The surface that this nanobody covers on mouse alpha-tocopherol transfer protein-like (Ttpal) spans several helices, strands and connecting loops. It is rich in lysines and arginines, with acidic and nonpolar side chains among them. All structures and binding effects described here come from computation, and none has been measured.

Target sequence: MSEESDSLRTSPSVASLSENELPLPPPDPPGYVCSLTEDLVTKAREELQEKPEWRLRDVQALRDMVRKEYPYLSTSLDDAFLLRFLRARKFDYDRALQLLVNYHGCRRSWPEVFSNLRPSALKDVLNSGFLTVLPHTDPRGCHVLCIRPDRWIPSNYPITENIRAVYLTLEKLIQSEETQVNGIVILADYKGVSLSKASHFGPFIAKKVIGILQDGFPIRIKAVHIVNEPRIFKGIFAIIKPFLKEKIANRFFLHGSDLNSLHTNLPRNILPKEYGGTAGELDTASWNAVLLASEEDFVKEFCQPMPACDNLLGQPLLPEGLISDAQCDDSMRAMKSQLYSCY

Starting nanobody: QVQLQESGGGLVQPGGSLRLSCAASGFTFSSYAMSWVRQAPGEGREWVSVITWSGGSTYYADSVKGRFTIARDNVKNTLYLLMDSLKSDDTAVYYCAKGYDEETYYGFDYWGQGTQVTVSS

Predicted starting complex, target first:
């Protein structure tokens, strides 16, 4: 190991050198081409601490940390993949690494949601119209993920299918560099939500979903807009609020039935008629088509058998410290029994 | 206490120009995104524009893009809206609104009293 203190992890000592005195960053390796516009490069610099001249050095630093600290973790090490985690954590290497480890650990620890996660496996929830992405971004560049619990009939499919559809959609959205920089906005329409439906989203499920969104998924949620909430919504929100970090909790905006409050944040020209907008009727078929067109990509990336012995590193519940060979052997047996499920 | 005081409204003819100002106090102005929001008579409030904490990025509603310019002066703690090519549809009370943090451009926790802009043919 070099005895040179490598203070390059978010260290200001590298930044205190004149940028003209540092060598040019290495060229992008094959497979990554930055697609950000000039405006998005500026936004990424200001908001995420992303410097184009150091981007690949930062990605390489994260890659080296993964290889050193989690050598058995089965993960992509591609530049574009790792960059999602750096952007979600404002290029803080330690926090980006923790997010990457949690991302894989959450997927391995919740097979009811993450096994066989591909569009064709979710046709019941896609056809229900429970969620969609609005066809236009707002003027600030965020995609609007629209969620409608009223469209869910619990006897048709369990709540875990709704959760699977959310994460499938988020996986598709974070492939966009624009979304990685801008984040997303959620519009949740609680019209018609009954106490019976609300009981399916108890504290255990709420803790897992919110924990993954906050600490196990590389996406930036800029706002959550709640409309048409019934009187029981205060009870629903009270169940989820203890699991929200304060900054995220402050991004929940309750509009009730008064859509003028919603329109202060989301312009009418990107909203469908159902929410007082001028963008036509709500269209769920177009987003479903986008997801279904990506079927082969999802199968290729998320539905392949897991490498042997990877199970020990993919469980974020492991204590800090070394993993014994005995733990690896037991995990290989458990993993082999699960090799036929897409997780 | 957060205070936002708008000024610069008035009566103007179509095609005319105005500059709105918003004097801010009671918080670290340079740490927050700032927005202009307007409300026409009998209408709900409409987001007009937002500027990032540093002024490095600006965003506009489609209805005003190309005609309005948002700016800020972090030394004077002042937000501006430069309005050109005004139309009768721009008639509204214009509010200065403080963003919730430096990162999100949604949600406003404090509002000014507003300044009236009237575009009369």
């Amino acid at each position: 190991m070099s005895e040179e203190s490598d203070s390059l992890r978010t260290s200001p000592s590298v930044a205190s050198l004149s940028e003209n005195e540092l060598p040019l960053p290495p060229p992008d390796p094959p497979g990554y081409v930055c697609s950000l516009t000039e405006d998005l490069v500026t936004k990424a610099r200001e908001e995420l601490q992303e410097k184009p001249e150091w981007r690949l050095r930062d990605v390489q630093a994260l890659r080296d940390m993964v290889r050193k600290e989690y050598p058995y973790l089965s993960t992509s090490l591609d530049d574009a993949f790792l960059l999602r985690f750096l952007r979600a954590r404002k290029f803080d290497y330690d926090r980006a690494l923790q997010l990457l480890v949690n991302y894989h650990g959450c997927r391995r620890s919740w097979p009811e949601v993450f096994s066989n996660l591909r569009p064709s496996a979710l046709k019941d929830v896609l056809n229900s119209g429970f969620l969609t992405v609005l066809p236009h971004t707002d003027p600030r560049g965020c995609h609007v993920l629209c969620i409608r619990p009223d469209r869910w009939i619990p006897s048709n499919y369990p709540i875990t299918e709704n959760i699977r559809a959310v994460y499938l959609t988020l996986e598709k959205l974070i492939q966009s560099e624009e979304t990685q920089v801008n984040g997303i906005v959620i519009l949740a329409d609680y019209k018609g939500v009954s106490l019976s439906k609300a009981s399916h989203f108890g504290p255990f499920i709420a803790k897992k979903v919110i924990g993954i969104l906050q600490d196990g998924f590389p996406i930036r949620i800029k706002a959550v807009h709640i409309v048409n909430e019934p009187r029981i919504f205060k009870g629903i929100f009270a169940i989820i609020k203890p699991f929200l970090k304060e900054k995220i909790a402050n991004r929940f905006f309750l509009h009730g039935s008064d859509l003028n409050s919603l329109h202060t944040n989301l312009p009418r020209n990107i909203l469908p008629k159902e929410y007082g907008g001028t963008a036509g009727e709500l269209d769920t078929a177009s987003w479903n088509a986008v997801l279904l067109a990506s079927e082969e990509d999802f199968v290729k990336e998320f539905c392949q058998p897991m490498p042997a012995c990877d199970n020990l590193l993919g469980q974020p519940l492991l204590p800090e410290g070394l993993i014994s060979d005995a733990q690896c052997d037991d995990s290989m047996r458990a993993m082999k029994s699960q090799l036929y499920s897409c997780y | 206490q957060v205070q936002l005081q708008e000024s610069g409204g008035g009566l103007v003819q179509p095609g005319g120009s105005l500059r709105l100002s918003c004097a801010a106090s009671g918080f670290t102005f340079s740490s927050y995104a700032m927005s202009w929001v307007r409300q026409a008579p009998g209408e709900g409030r409409e987001w007009v524009s937002v500027i990032t904490w540093s002024g490095g990025s600006t965003y506009y509603a489609d209805s005003v893009k190309g005609r309005f310019t948002i700016a800020r002066d972090n030394v004077k703690n002042t937000l501006y809206l430069l309005m050109d090519s005004l139309k009768s549809d721009d008639t509204a009370v214009y509010y200065c609104a403080k963003g919730y943090d430096e990162e999100t451009y949604y949600g406003f926790d404090y509002w000014g009293q507003g300044t009236q802009v009237t575009v009369s043919s």

Residues are numbered sequentially along each chain, without an antibody numbering scheme. The starting nanobody meets the target through CDR2, CDR3 and part of its framework. Each new design is built from and compared with the working design, the best one so far.

## Design 1: positions 102 and 103

With leucine in place of Glu102 and glutamine in place of Glu103, both in CDR3, computed binding goes down sharply. Before the edits, Glu102 only grazes the target, while Glu103 forms salt bridges with target Lys90, Arg220, Lys247 and Arg251. Afterward, the model cannot place the binder reliably. Removing negative charge beside this basic cluster is the likely cause, though the two edits are not tested separately.

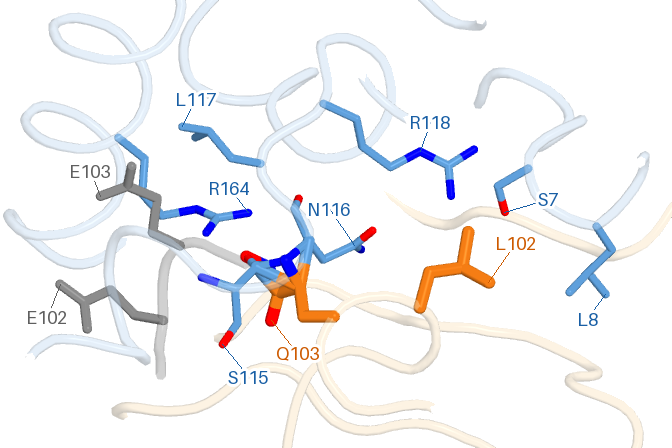
Glutamine in place of Glu103 and leucine in place of Glu102, with the old binder overlaid on the new pose, old side chains gray, new ones orange, and target residues including Leu8, Arg118 and Arg164 blue. Dashes in these pictures mark polar contacts in a single prediction; a bond that most other predictions lack is treated as absent in the text.

## Design 2: positions 50 and 52

Isoleucine in place of Val50 and serine in place of Thr52, both in CDR2, give a design that is superior by the score. Position 50 loosens its contact with target Arg140, and position 52, once at the edge of target Glu46 and Glu47, now skims only Glu46. Framework Trp47 gains a contact with target Pro267, but the edited residues' own contacts do not explain the improvement. Both edits enter the working design.

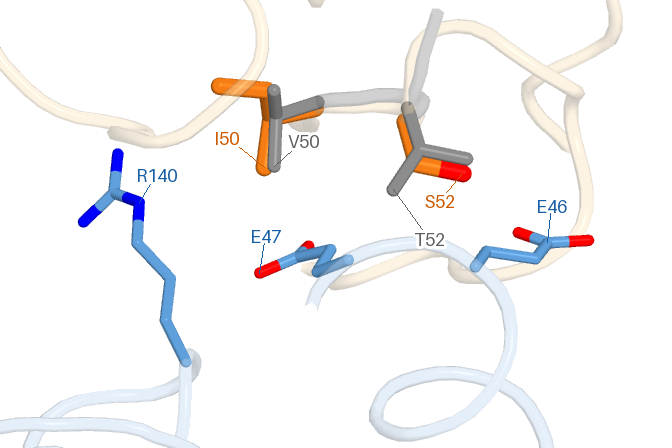
Serine in place of Thr52 and isoleucine in place of Val50, with target Glu46, Glu47 and Arg140.

## Design 3: position 100

Tryptophan in place of Tyr100 in CDR3 leaves computed binding about the same. Either ring rests against target Phe253, suggesting that the two aromatics do a similar job. Elsewhere, binder Glu103 settles against target Lys247, while binder Trp47 leaves target Pro267. The working design keeps tyrosine.

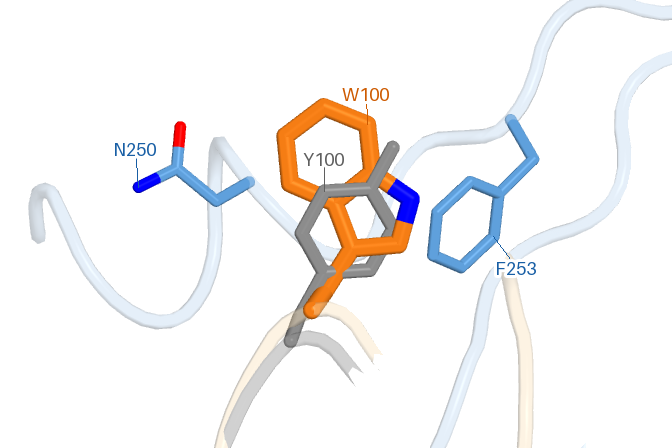
Tryptophan in place of Tyr100, with target Asn250 and Phe253.

## Design 4: position 33

A design with valine in place of Ala33 in CDR1 underperforms in silico. Neither side chain has a lasting contact with the target. Binder Trp47 loses target Pro267, yet hydrogen bonds appear from binder Ser52 and Trp53 to target Glu46, and from the backbone of binder Arg45 to target Thr264. These shifts offer no clear explanation, and the edit is dropped.

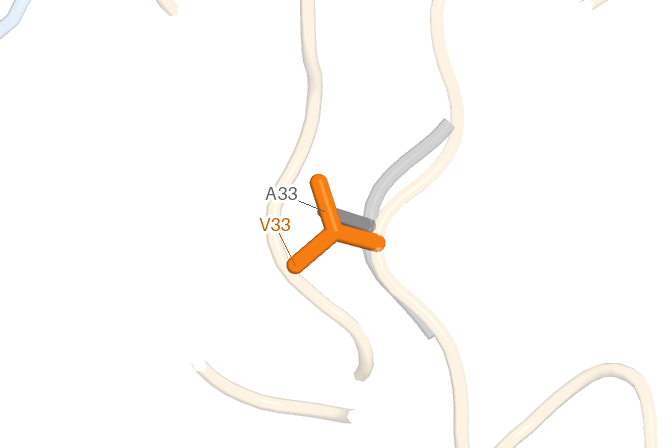
Valine in place of Ala33, with no target residue near enough to draw.

## Design 5: position 106

Glutamine in place of Tyr106 in CDR3 is strongly disfavored by the calculation. The tyrosine hydrogen-bonds to target Asp138 and nestles among target Arg140, Cys142, Val185, Lys222, Ala223 and Asn265. With glutamine, no dependable binding arrangement emerges. Its amide can form hydrogen bonds, but probably cannot fill this partly nonpolar pocket as the ring does. Tyr106 stays.

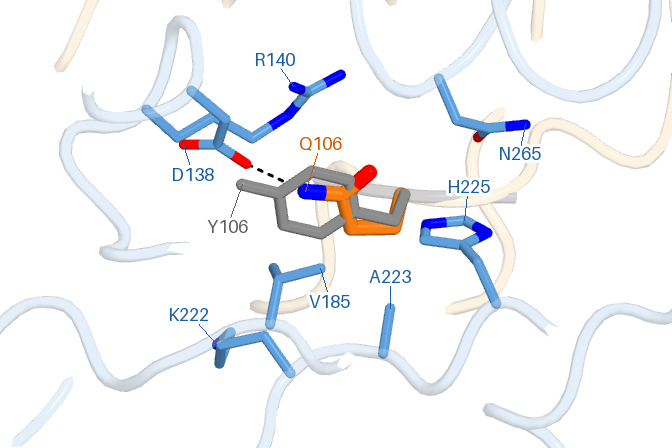
Glutamine in place of Tyr106, with target residues including Asp138, Arg140, Val185 and Lys222.

## Design 6: positions 50, 61, 100 and 102

This design has valine in place of Ile50, valine in place of Ala61, tryptophan in place of Tyr100 and aspartate in place of Glu102. It is far more likely to bind, by the model.

The restored Val50 again leans on target Arg140, and framework Val61 reaches target Pro267, where alanine made no consistent contact. Trp100 keeps target Phe253 and also lies against target Asn250, hydrogen-bonding to its backbone. Position 102 makes no regular contact before or after. The backbones of binder Arg45 and Trp47 gain hydrogen bonds to target Thr264. A snugger framework fit may contribute, but no single edit can take the credit. All four are carried forward.

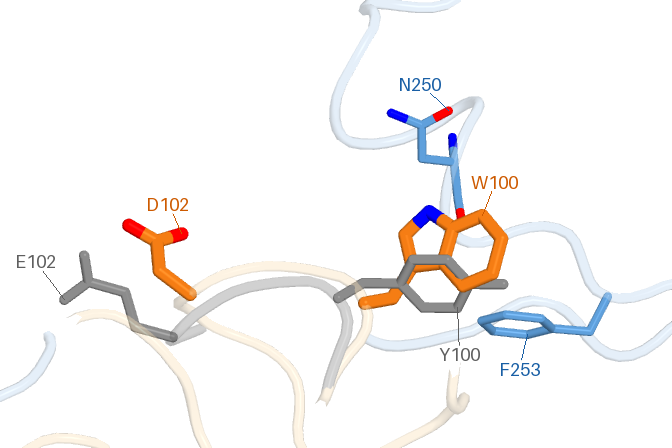
Tryptophan in place of Tyr100 and aspartate in place of Glu102, with target Asn250 and Phe253.

## Design 7: position 106

With serine in place of Tyr106, the design is far inferior by the score. Serine retains a hydroxyl but appears too short to use it here: the hydrogen bond to target Asp138 disappears along with the ring's pocket contacts. Binder Asp101 also loses its salt bridge to target Arg251, and binder Glu103 its backbone hydrogen bond to target Lys222. New hydrogen bonds from CDR2 to target Glu46 evidently do not compensate, and the working design stands.

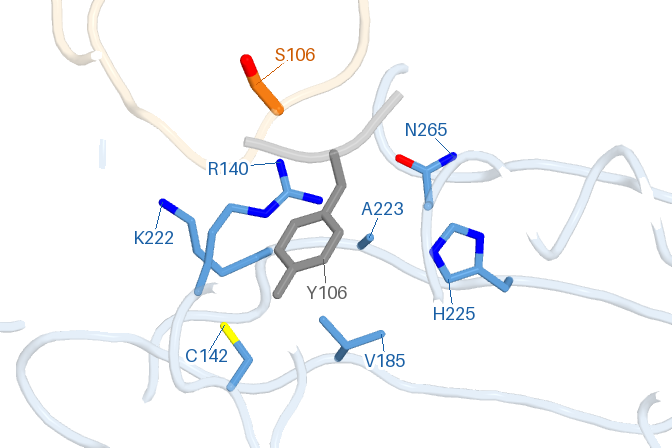
Serine in place of Tyr106, with target residues including Arg140, Cys142, Val185 and Ala223.

## Design 8: positions 56 and 100

Serine in place of Gly56 in CDR2, together with tyrosine in place of Trp100, performs about as well as the working design in silico. Ser56 sits against target Glu46 and hydrogen-bonds to it, where glycine only brushed the surface. Tyr100 retains target Phe253 but gives up target Asn250. These changes may offset each other or may both matter little. The pair is not adopted.

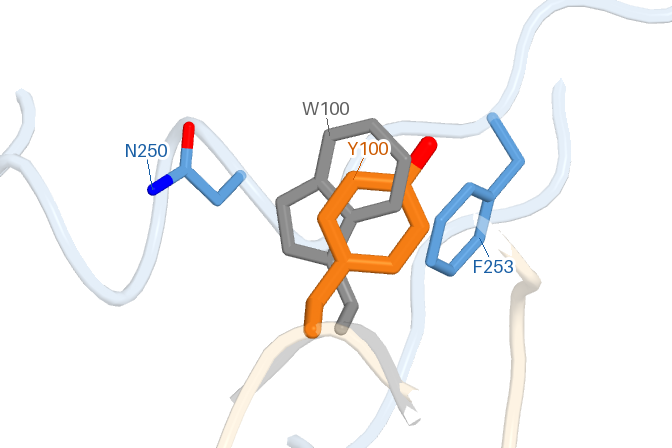
Tyrosine in place of Trp100, with target Asn250 and Phe253.

## Design 9: position 100

On its own, tyrosine in place of Trp100 is neither favored nor disfavored by the calculation. The ring again stays on target Phe253 and loses target Asn250, while binder Asp102 gains a salt bridge to target Lys90. Tryptophan's extra hydrogen bond therefore seems dispensable. The working design retains Trp100.

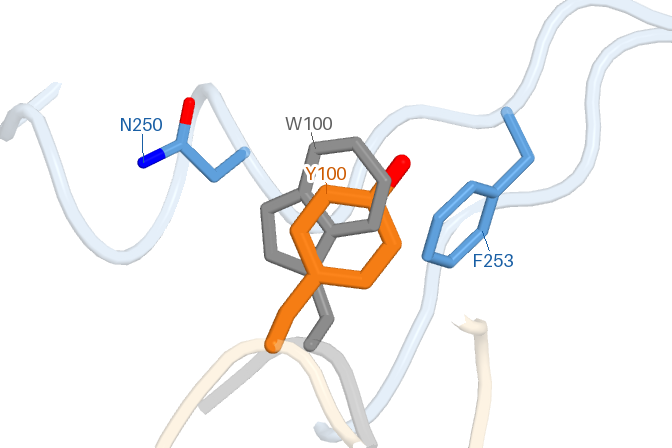
Target Asn250 and Phe253, shown with tyrosine in place of binder Trp100.

## Design 10: positions 100 and 105

When tyrosine in place of Trp100 is joined by tryptophan in place of Tyr105 in CDR3, computed binding goes down steeply. The first edit is neutral alone in design 9, which points to position 105.

Like the tyrosine, Trp105 lies against target Lys43 and Arg140, hydrogen-bonds to target Glu47, and bonds through its backbone to Arg140. However, neighboring binder Thr104 loses its hydrogen bond to the backbone of target Lys222. The larger ring may displace the loop, though the contacts hardly account for so large a drop. The design is set aside.

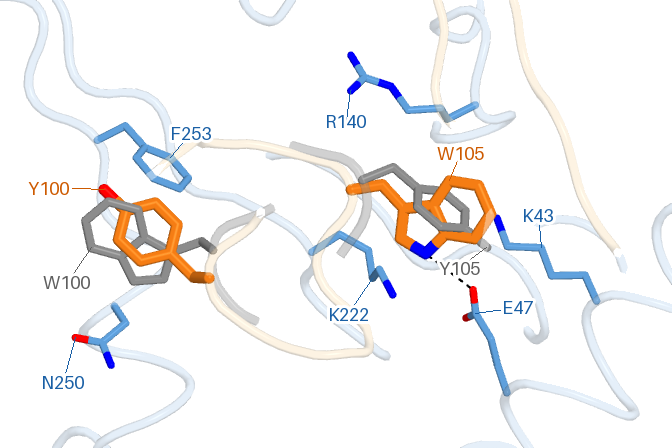
Tryptophan in place of Tyr105 and tyrosine in place of Trp100, with target residues including Lys43, Glu47, Arg140 and Phe253.

## Design 11: positions 57 and 100

Threonine in place of Ser57 in CDR2, with tyrosine in place of Trp100, slightly outperforms the working design in silico. Ser57 lightly touches target Lys43 and Glu46, and Thr57 only Lys43. Tyr100 keeps target Phe253 and loses target Asn250, as before. Comparison with design 9 suggests that threonine supplies the small gain, but its contacts do not show how. This becomes the working design.

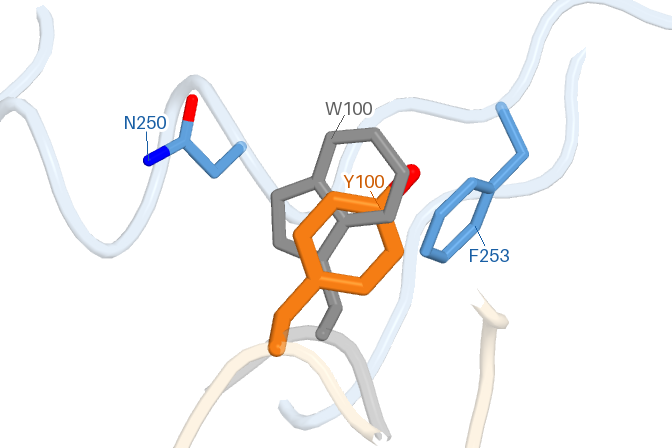
Tyrosine in place of Trp100, drawn with target Asn250 and Phe253.

## Design 12: positions 50, 53 and 106

With tyrosine in place of Val50, lysine in place of Trp53 and tryptophan in place of Tyr106, the nanobody is much less likely to bind, by the model. Beforehand, Val50 rests on target Arg140, Trp53 in CDR2 grazes target Glu46, and Tyr106 occupies the pocket by target Asp138. The edited binder has no trustworthy placement. Crowding at position 50 or 106 is plausible, but the three effects cannot be separated. None of the edits is kept.

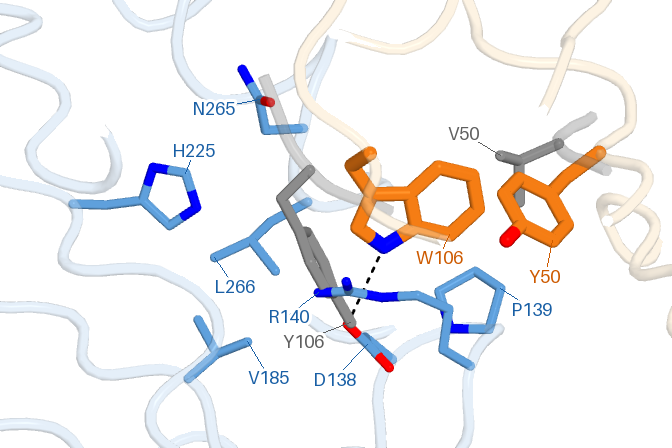
Tryptophan in place of Tyr106 and tyrosine in place of Val50, with target residues including Asp138, Pro139, Arg140 and Val185.

## Design 13: positions 103 and 106

Tyrosine in place of Glu103 and lysine in place of Tyr106 make a design that is heavily disfavored by the calculation. The model finds no convincing fit. One edit removes the carboxylate that pairs with target Lys90, Lys247 and Arg251. The other trades the pocket's ring for a positive charge near target Arg140 and Lys222. Either could be responsible, and the working design is unchanged.

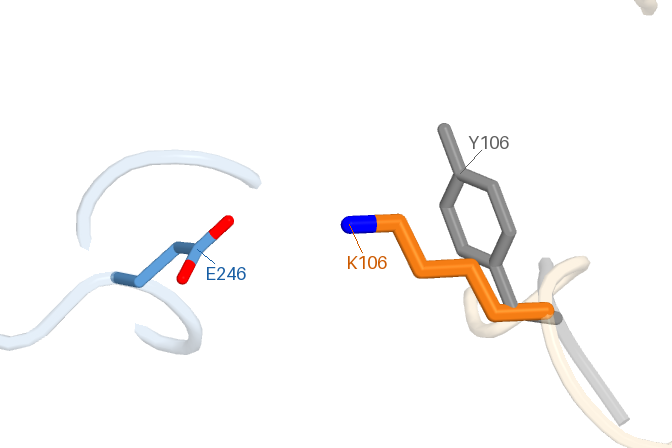
Lysine in place of Tyr106, with the old binder overlaid on the new pose and target Glu246 drawn.

## Design 14: position 56

Serine in place of Gly56, this time alone, is about level with the working design by the score. A glancing contact with target Thr42 and Glu46 gives way to a hydrogen bond to Glu46. Binder Asp102 also meets target Leu8, while binder Asp102 and Glu103 approach the like charges of target Asp6 and Glu3, respectively. The new bond may be worth little because water can satisfy the same groups. Glycine stays.

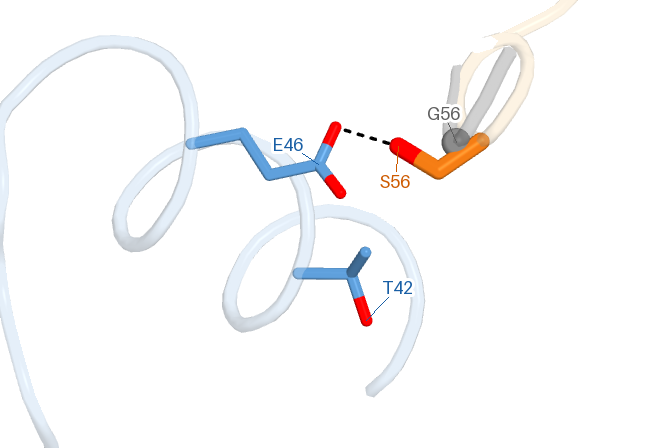
Serine in place of Gly56, with target Thr42 and Glu46.

## The final design and what the target wants

Design 11 is the best overall, and its computed binding is far above that of the start, with a confidently predicted interface. It carries serine in place of Thr52, threonine in place of Ser57, valine in place of Ala61 and aspartate in place of Glu102.

Final nanobody: QVQLQESGGGLVQPGGSLRLSCAASGFTFSSYAMSWVRQAPGEGREWVSVISWSGGTTYYVDSVKGRFTIARDNVKNTLYLLMDSLKSDDTAVYYCAKGYDDETYYGFDYWGQGTQVTVSS

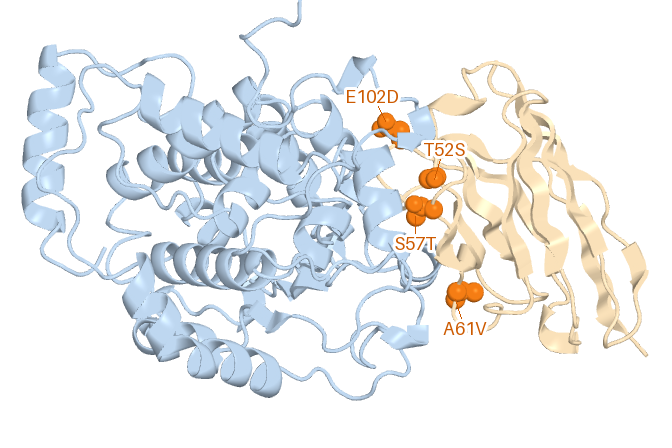
The whole final complex, with the target pale blue, the binder pale orange and side chains that differ from the start as orange spheres.

The predictions favor an interface centered on CDR3. The clearest preference is for tyrosine at binder position 106, with its ring in the pocket around target Cys142, Val185 and Ala223 and a hydrogen bond to target Asp138. Tyrosine is also preferred to tryptophan at 105. Acidic side chains at 101 and 103 complement target Lys90, Lys247 and Arg251, although 101 is never edited and 103 only in combination. Position 100 accepts either tyrosine or tryptophan against target Phe253.

Around this core, the favored designs set binder Val50 against target Arg140, framework Trp47 and Val61 against target Pro267, and the framework backbone against target Thr264, though their separate contributions are unresolved. Extra hydrogen bonds to target Glu46 bring no evident computed benefit. The predictions argue against small or flexible polar residues at 106, tryptophan at 105, valine at 33, and combinations that remove the negative charge at 103.